Side-chain changes in a minibinder designed against Drosophila acylphosphatase

The target is acylphosphatase from Drosophila, a member of a family of small enzymes that hydrolyse acyl phosphates.

Target sequence: MASVFACEFEVFGKVQGVYFRRHAEIKAKTLGLRGWCMNTASGTVRGYIEGPRVEVNLMKEWLKTTGSPSSNVQKAVFSTDHEKRDYAFKNFQILPDMHKDSHHQHHHRNQHHHQQTSHREKTKRH

The site has a helical part and a loop part. The target's helices present Arg22, His23, Ile26, Lys29 and Thr30, while its loops contribute residues including Lys14, Tyr19, Pro69 and Ser70. The surface thus mixes positive charges, hydrogen-bonding groups and exposed nonpolar side chains. The starting design, a minibinder of 94 residues, meets it with its third and fourth helices.

Starting binder sequence: MEKMIEKIYENLYEALEELEKAGIEVTEEEKEKLLSLLEIAAKGMSSEYIKNLKLFYEILHKAVKKNKEHGEKAEKAFFEALDLIEEYVKEMNQ

Modelled complex:
């Protein structure tokens, strides 16, 4: 029975607003990998991949050297790969942006207290 | 739902038009695979859906490299169609 390998990643460069996460999702699903990715407030894409060793390494190479067609990857940073017994995720997902701002979040009321701002509509992933 | 389907196909056809403007030759078989994405997704044929997405990932990559303006327009239209397909399937399942 094959082991599950996993790592976290962060990709730097022109990687937001260029459909990076959508291409990463397609690539990960094509390789049979599970996990997630998201845009960060600092302009990077962070994520997590898990699956067979070879496919994890193929994905790491894609994240480091290629990215989406309109992107410009400057570097990618990976955690140490770790071996797992079971998958933590059932699929590969794009998560909401990390910097989903608190200005759209009313904390209420109370006093004194925050009010939820208008919700920022979830934009198309690119 | 009918208006959503119309928007899906409008975006899929726009993607094909922009691919042509970018100088990309898309075979009739490839066009059929693109235009069948909604049906495949609605039937829950996940493996076929992913296979067709992989094909268009490669086509879009070539298009943007060959002609940035039209390649990016094709890419935008393609992913707008995918977003709508995903929404359609979600609403179909409640």
């Amino acid at each position: 029975m094959a082991s599950v390998f996993a790592c976290e990643f962060e990709v730097f460069g022109k990687v937001q607003g260029v459909y990076f996460r959508r291409h990463a999702e397609i690539k990960a699903k094509t390789l049979g990998l599970r996990g997630w990715c998201m845009n960060t407030a600092s302009g990077t894409v962070r994520g997590y991949i898990e699956g067979p060793r070879v496919e994890v390494n193929l994905m790491k190479e894609w994240l480091k050297t290629t990215g989406s067609p309109s992107s410009n990857v400057q570097k990618a940073v990976f955690s140490t790969d770790h071996e797992k017994r079971d998958y933590a995720f059932k699929n590969f997902q794009i998560l909401p942006d990390m910097h989903k701002d608190s200005h759209h979040q009313h904390h209420h009321r109370n006093q004194h207290h925050h009010q939820q701002t208008s919700h920022r509509e979830k934009t198309k992933r690119h | 739902m009918e208006k959503m389907i119309e928007k899906i196909y409008e975006n899929l056809y726009e993607a094909l038009e922009e691919l042509e403007k970018a100088g990309i030759e898309v075979t009739e078989e490839e066009k059929e695979k693109l235009l069948s994405l909604l049906e495949i997704a609605a039937k829950g044929m996940s493996s076929e859906y992913i296979k067709n997405l992989k094909l268009f990932y490669e086509i879009l990559h070539k298009a943007v490299k060959k002609n940035k303006e039209h390649g990016e327009k094709a890419e935008k239209a393609f992913f707008e169609a995918l977003d709508l397909i995903e929404e359609y399937v979600k609403e179909m399942n409640q």

Structures and binding changes alike are computed from modelled interfaces, not measured. Each round makes a change to the best design so far, called the incumbent, and compares the variant with it.

1. The first change, p.Glu86Leu, replaces a helix 4 glutamate that forms a salt bridge with target Arg22 but also lies near the like charge of target Glu25. Within the binder, this change greatly decreases predicted affinity for the target. The variant cannot be placed reliably, so the contacts of the leucine are unknown. Losing the salt bridge probably costs more than is gained by relieving the repulsion, and the starting design remains the incumbent.

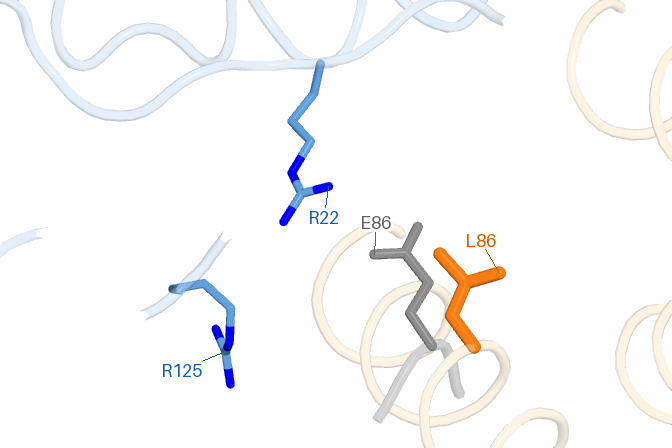
The p.Glu86Leu change, with the old side chain in gray, the new one in orange, and target Arg22 and Arg125 in blue. Only one of the repeated predictions is pictured each time, with dashes for its possible hydrogen bonds; the text goes by what most predictions agree on, which may be fewer bonds.

2. The p.Glu75Val change alters another helix 4 glutamate, which rests against target Tyr19 and hydrogen-bonds to target His23. The complex with this variant is predicted to be much less tight than that with the incumbent. No dependable binding geometry emerges. Valine is short, has no hydrogen-bonding side chain and is less suited to a helix, and any of these properties could contribute.

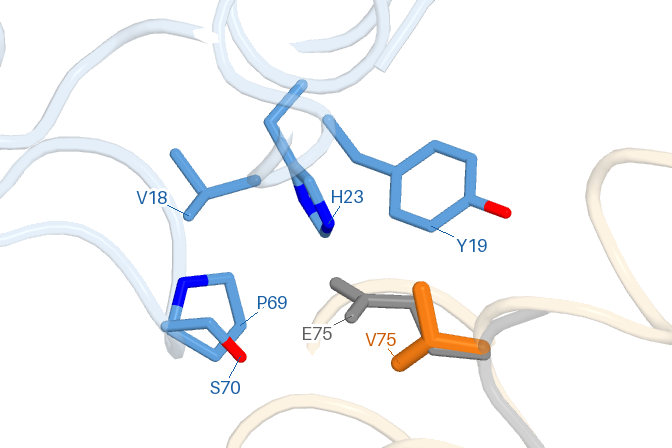
The p.Glu75Val change beside target Val18, Tyr19, His23, Pro69 and Ser70.

3. With p.Glu75Tyr, an aromatic residue replaces the same partner of target Tyr19 and His23. Predicted affinity after this change is sharply reduced. The modelled complex is too uncertain to assign contacts to the tyrosine. Its hydroxyl can form hydrogen bonds, but at the end of a rigid, uncharged ring it is presumably a poor substitute for a flexible carboxylate.

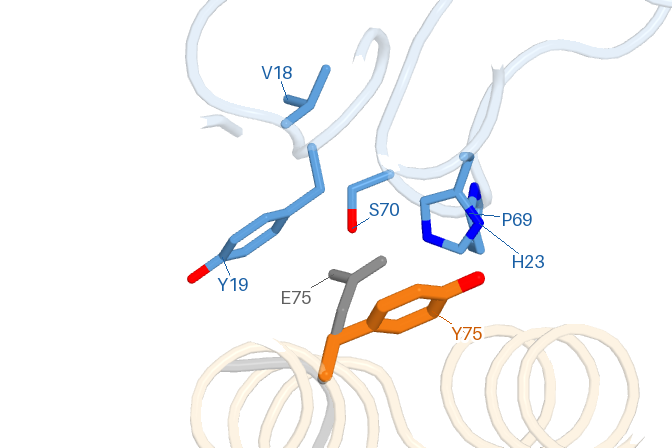
The p.Glu75Tyr change among target residues including Tyr19, His23 and Pro69.

4. The p.Glu75Trp change puts a larger ring system in place of the glutamate that meets target Tyr19 and His23. It decreases the binder's computed affinity, though less severely than valine or tyrosine does. Again the binding arrangement is unresolved. Since small and large replacements all fall short, the likeliest common cause is loss of the carboxylate and its bond to His23. The binder keeps Glu75.

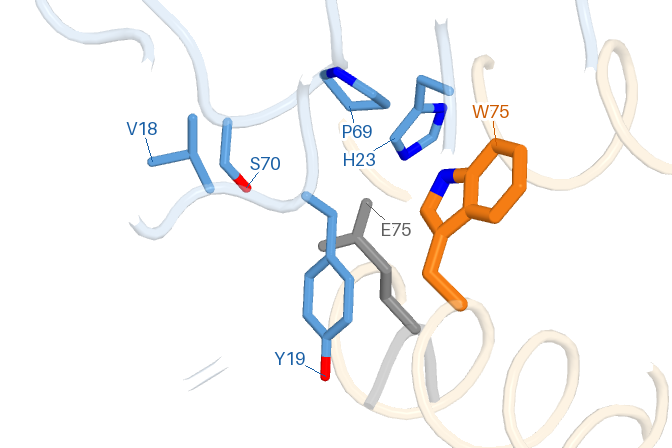
The p.Glu75Trp change with target Val18, Tyr19, His23, Pro69 and Ser70.

5. The p.Phe79Tyr change adds a hydroxyl to a helix 4 ring that nestles among target Tyr19, Arg22, His23 and Ile26. The variant is expected to bind less tightly than the incumbent and is set aside. Its position on the target is uncertain. One plausible reading is that a hydroxyl in such enclosed surroundings must shed water without finding a partner, or simply lacks room.

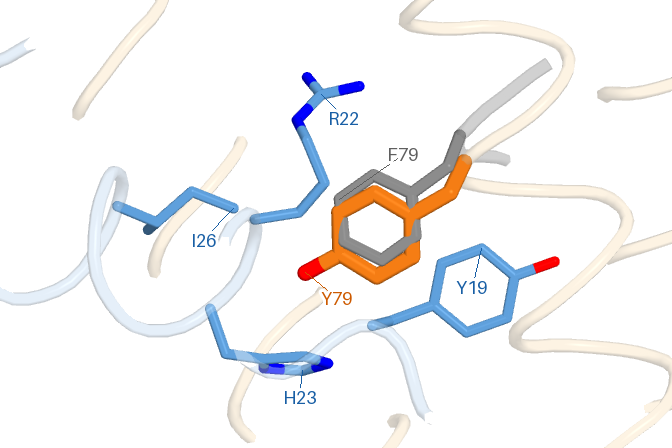
The p.Phe79Tyr change with target Tyr19, Arg22, His23 and Ile26.

6. The p.Met45Asn change falls in a binder loop, where the methionine has no persistent contact with the target. Modelled affinity after the change is essentially unchanged. The asparagine also finds no lasting partner, which may be why a nonpolar and a polar side chain serve about equally well. The change is not carried forward.

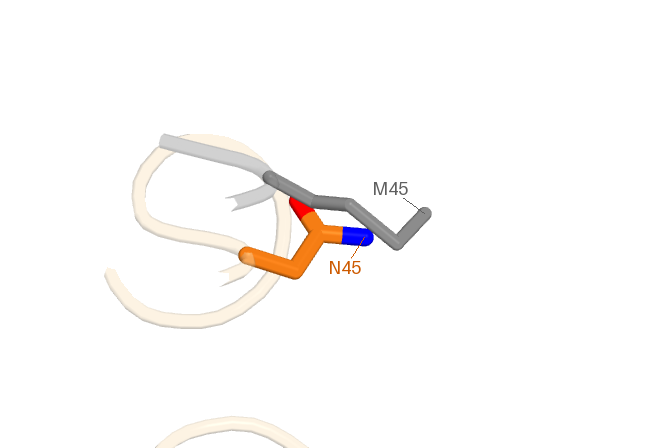
The p.Met45Asn change, with no target residue near enough to be drawn.

7. In p.Glu86Met, a flexible, neutral side chain replaces the glutamate that pairs with target Arg22 near target Glu25. Within the binder, this change decreases predicted affinity. The methionine cannot be located with confidence relative to the target. The penalty is milder than for leucine, but it suggests that a similar reach does not make up for the missing charge, and Glu86 stays.

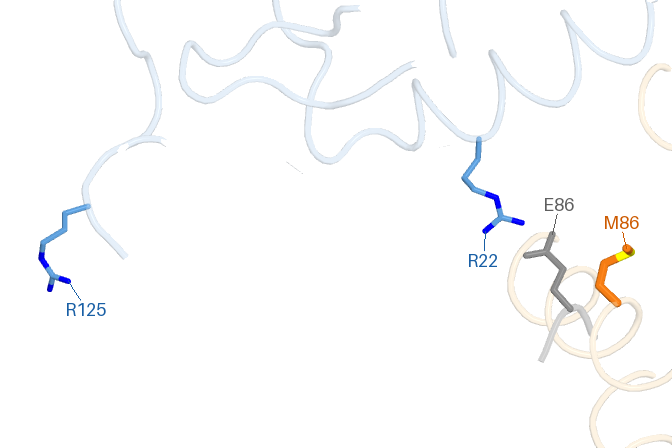
The p.Glu86Met change with target Arg22 and Arg125.

8. The p.Lys54Ala change shortens a helix 3 lysine that lies against target Thr30. The resulting complex is predicted to be tighter than that with the incumbent. Alanine still touches Thr30, so the contact does not require a long side chain. The gain may come from removing a positive charge near a basic stretch of the target, or from alanine's preference for helices. This variant becomes the incumbent.

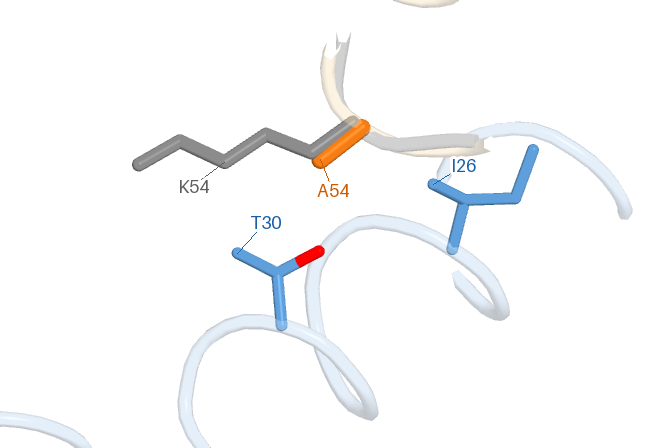
The p.Lys54Ala change beside target Ile26 and Thr30.

9. The p.Asn11Asp change introduces a negative charge in helix 1, where the asparagine makes no sustained contact with the target. Computed affinity after this change is improved. The aspartate makes no sustained contact either, so direct interactions do not explain the result, although a longer-range electrostatic effect is possible. Asp11 is carried forward together with Ala54.

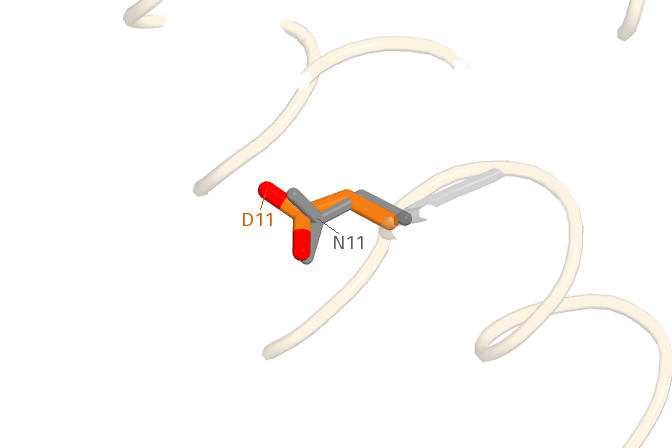
The p.Asn11Asp change, with no target residue within drawing range.

10. The p.Leu82Lys change affects a helix 4 leucine that, in the current incumbent, only grazes target Arg22 and Ile26. It greatly decreases the binder's predicted affinity and is discarded. No trustworthy arrangement of the complex results. A lysine here would probably bring a positive charge next to Arg22, which suggests that even a lightly engaged position can be constrained by its neighbours.

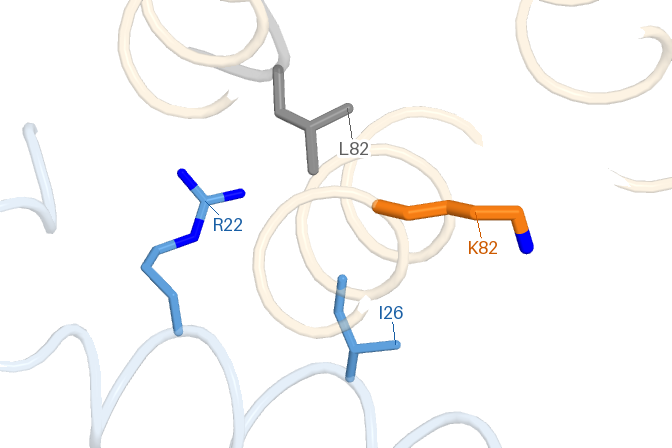
The p.Leu82Lys change with target Arg22 and Ile26.

11. The p.Leu60Met change replaces a helix 3 leucine in marginal contact with target Pro69. The variant is modelled as binding less tightly than the incumbent, so Leu60 is retained. Methionine brushes Pro69 just as lightly, leaving the loss unexplained by contacts. The branched, less flexible leucine may fit better within the binder itself.

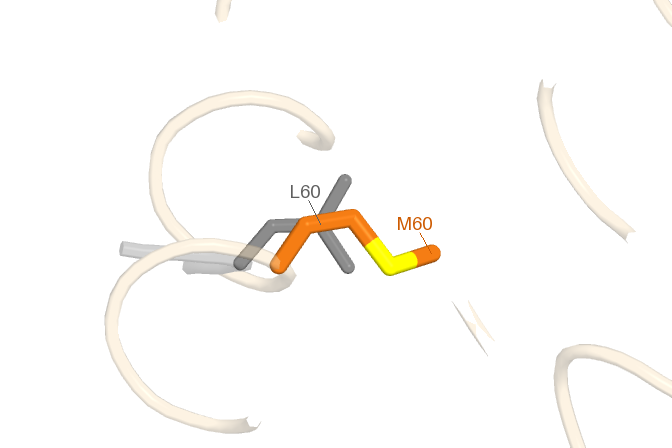
The p.Leu60Met change, with no target residue close enough to appear.

12. With p.Glu86Ser, a small polar residue replaces the glutamate, which still forms its salt bridge to target Arg22 close to target Glu25. Predicted affinity after the change is strongly reduced. The variant has no well-defined placement on the target. Leucine, methionine and serine differ in size and polarity but are all neutral, so the negative charge appears to be what matters, and the incumbent stands.

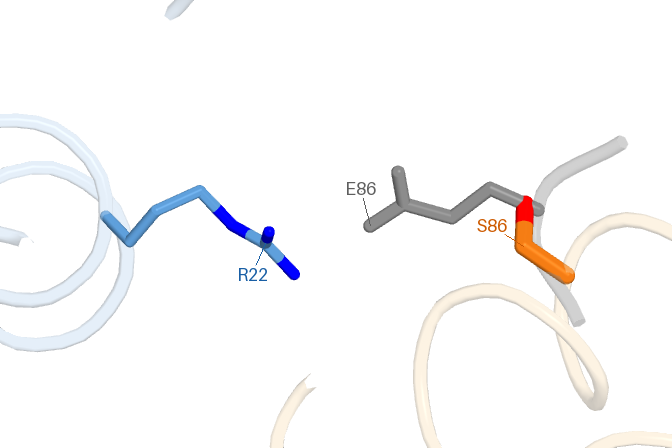
The p.Glu86Ser change beside target Arg22.

13. This round applies p.Glu75Tyr to the incumbent bearing p.Asn11Asp/p.Lys54Ala, in which Glu75 still contacts target Tyr19 and hydrogen-bonds to target His23. The change greatly decreases computed affinity, as it does in round 3, and is not adopted. The binding geometry is again uncertain. The two changes acquired since then apparently do not lessen the dependence on this glutamate.

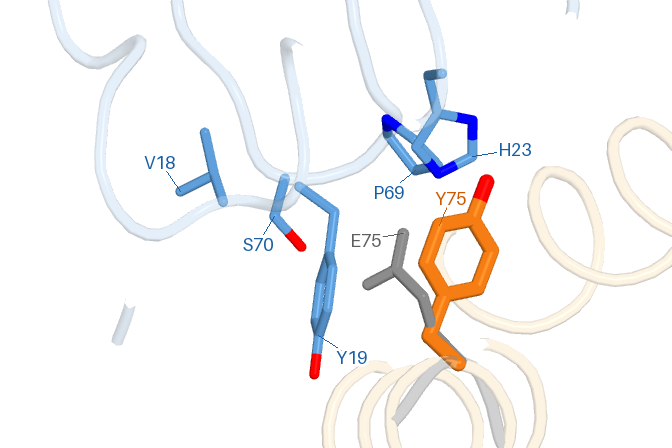
The p.Glu75Tyr change with target Val18, Tyr19, His23, Pro69 and Ser70.

14. The p.Tyr57Ser change removes a large ring from helix 3. In the starting design this tyrosine contacts target His23 and Trp62, whereas in the incumbent it lies against target Arg22, His23 and Ile26 and hydrogen-bonds to the Arg22 backbone. The complex with the variant is predicted to be far tighter than that with the incumbent. Serine hydrogen-bonds to His23 and still touches Ile26. Elsewhere, binder Ile50 now reaches target Ile26, binder Leu60 meets target His23, and binder His61 hydrogen-bonds to the backbone of target Gly67. These gains along the helix suggest that the tyrosine, despite its own contacts, props the surfaces apart, and that serine lets them settle together. The variant becomes the incumbent.

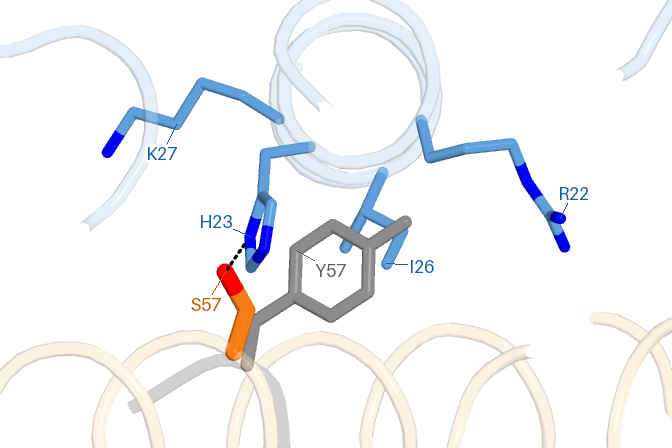
The p.Tyr57Ser change with target Arg22, His23, Ile26 and Lys27.

15. The p.Leu53Tyr change enlarges a helix 3 residue that sits against target Ile26. Modelled affinity after this change is greatly reduced. The tyrosine maintains contact with Ile26, but binder Ile50 loses its own contact with that residue. The ring probably crowds a patch that the smaller aliphatic side chains can share, and Leu53 is kept.

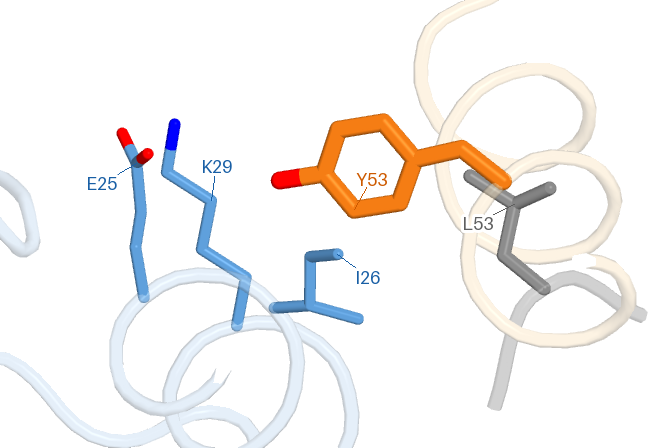
The p.Leu53Tyr change beside target Glu25, Ile26 and Lys29.

16. The p.Glu87Leu change replaces a helix 4 glutamate that has no stable partner on the target. It does not appreciably alter the binder's predicted affinity. The leucine likewise forms no lasting contact, and although binder Leu60 no longer meets target His23, this carries no evident cost. Unlike its neighbour Glu86, this glutamate seems dispensable, presumably because it forms no salt bridge to the target. The change is not carried forward.

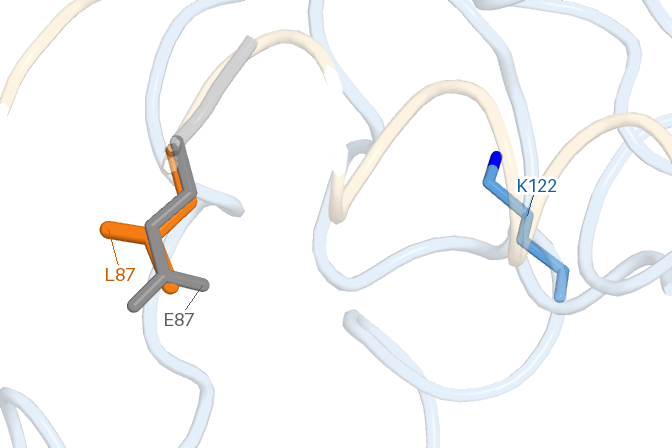
The p.Glu87Leu change with target Lys122.

The best design overall is the variant from round 14, p.Asn11Asp/p.Lys54Ala/p.Tyr57Ser. It is predicted to bind far more tightly than the starting design, and its interface is modelled with confidence.

Final binder sequence: MEKMIEKIYEDLYEALEELEKAGIEVTEEEKEKLLSLLEIAAKGMSSEYIKNLALFSEILHKAVKKNKEHGEKAEKAFFEALDLIEEYVKEMNQ

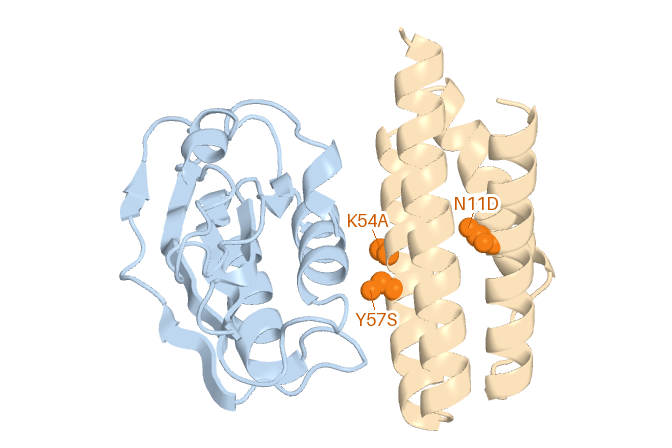
The whole final complex, with the target in pale blue, the binder in pale orange, and the side chains of p.Asn11Asp/p.Lys54Ala/p.Tyr57Ser as orange spheres.

On binder helix 3, the predictions favor compact side chains that permit a close fit. Aliphatic Ile50 and Leu53 share target Ile26, alanine at position 54 suffices against target Thr30, and a small hydroxyl-bearing residue at position 57 bonds to target His23. Leucine is preferred to methionine at position 60. Binder His61 and Val64 extend the interface to the target loop around Pro69, although neither is tested by substitution.

On helix 4, the predictions favor phenylalanine at position 79, flanked by acidic residues. Binder Glu75 engages target Tyr19 and His23, while the untested Glu72 and Asp83 pair with target Ser70 and Arg22 respectively. Glutamate is also preferred to every alternative tried at position 86, though its salt bridge to target Arg22 is not among the contacts of the final model. Away from the interface, aspartate is favored at position 11 for reasons that remain unclear, and positions 45 and 87 tolerate the changes tried. The features to avoid, as modelled, are bulky tyrosine rings at binder positions 53 and 57, an added hydroxyl at 79, a positive charge at 82, and loss of the carboxylate at 75 or 86.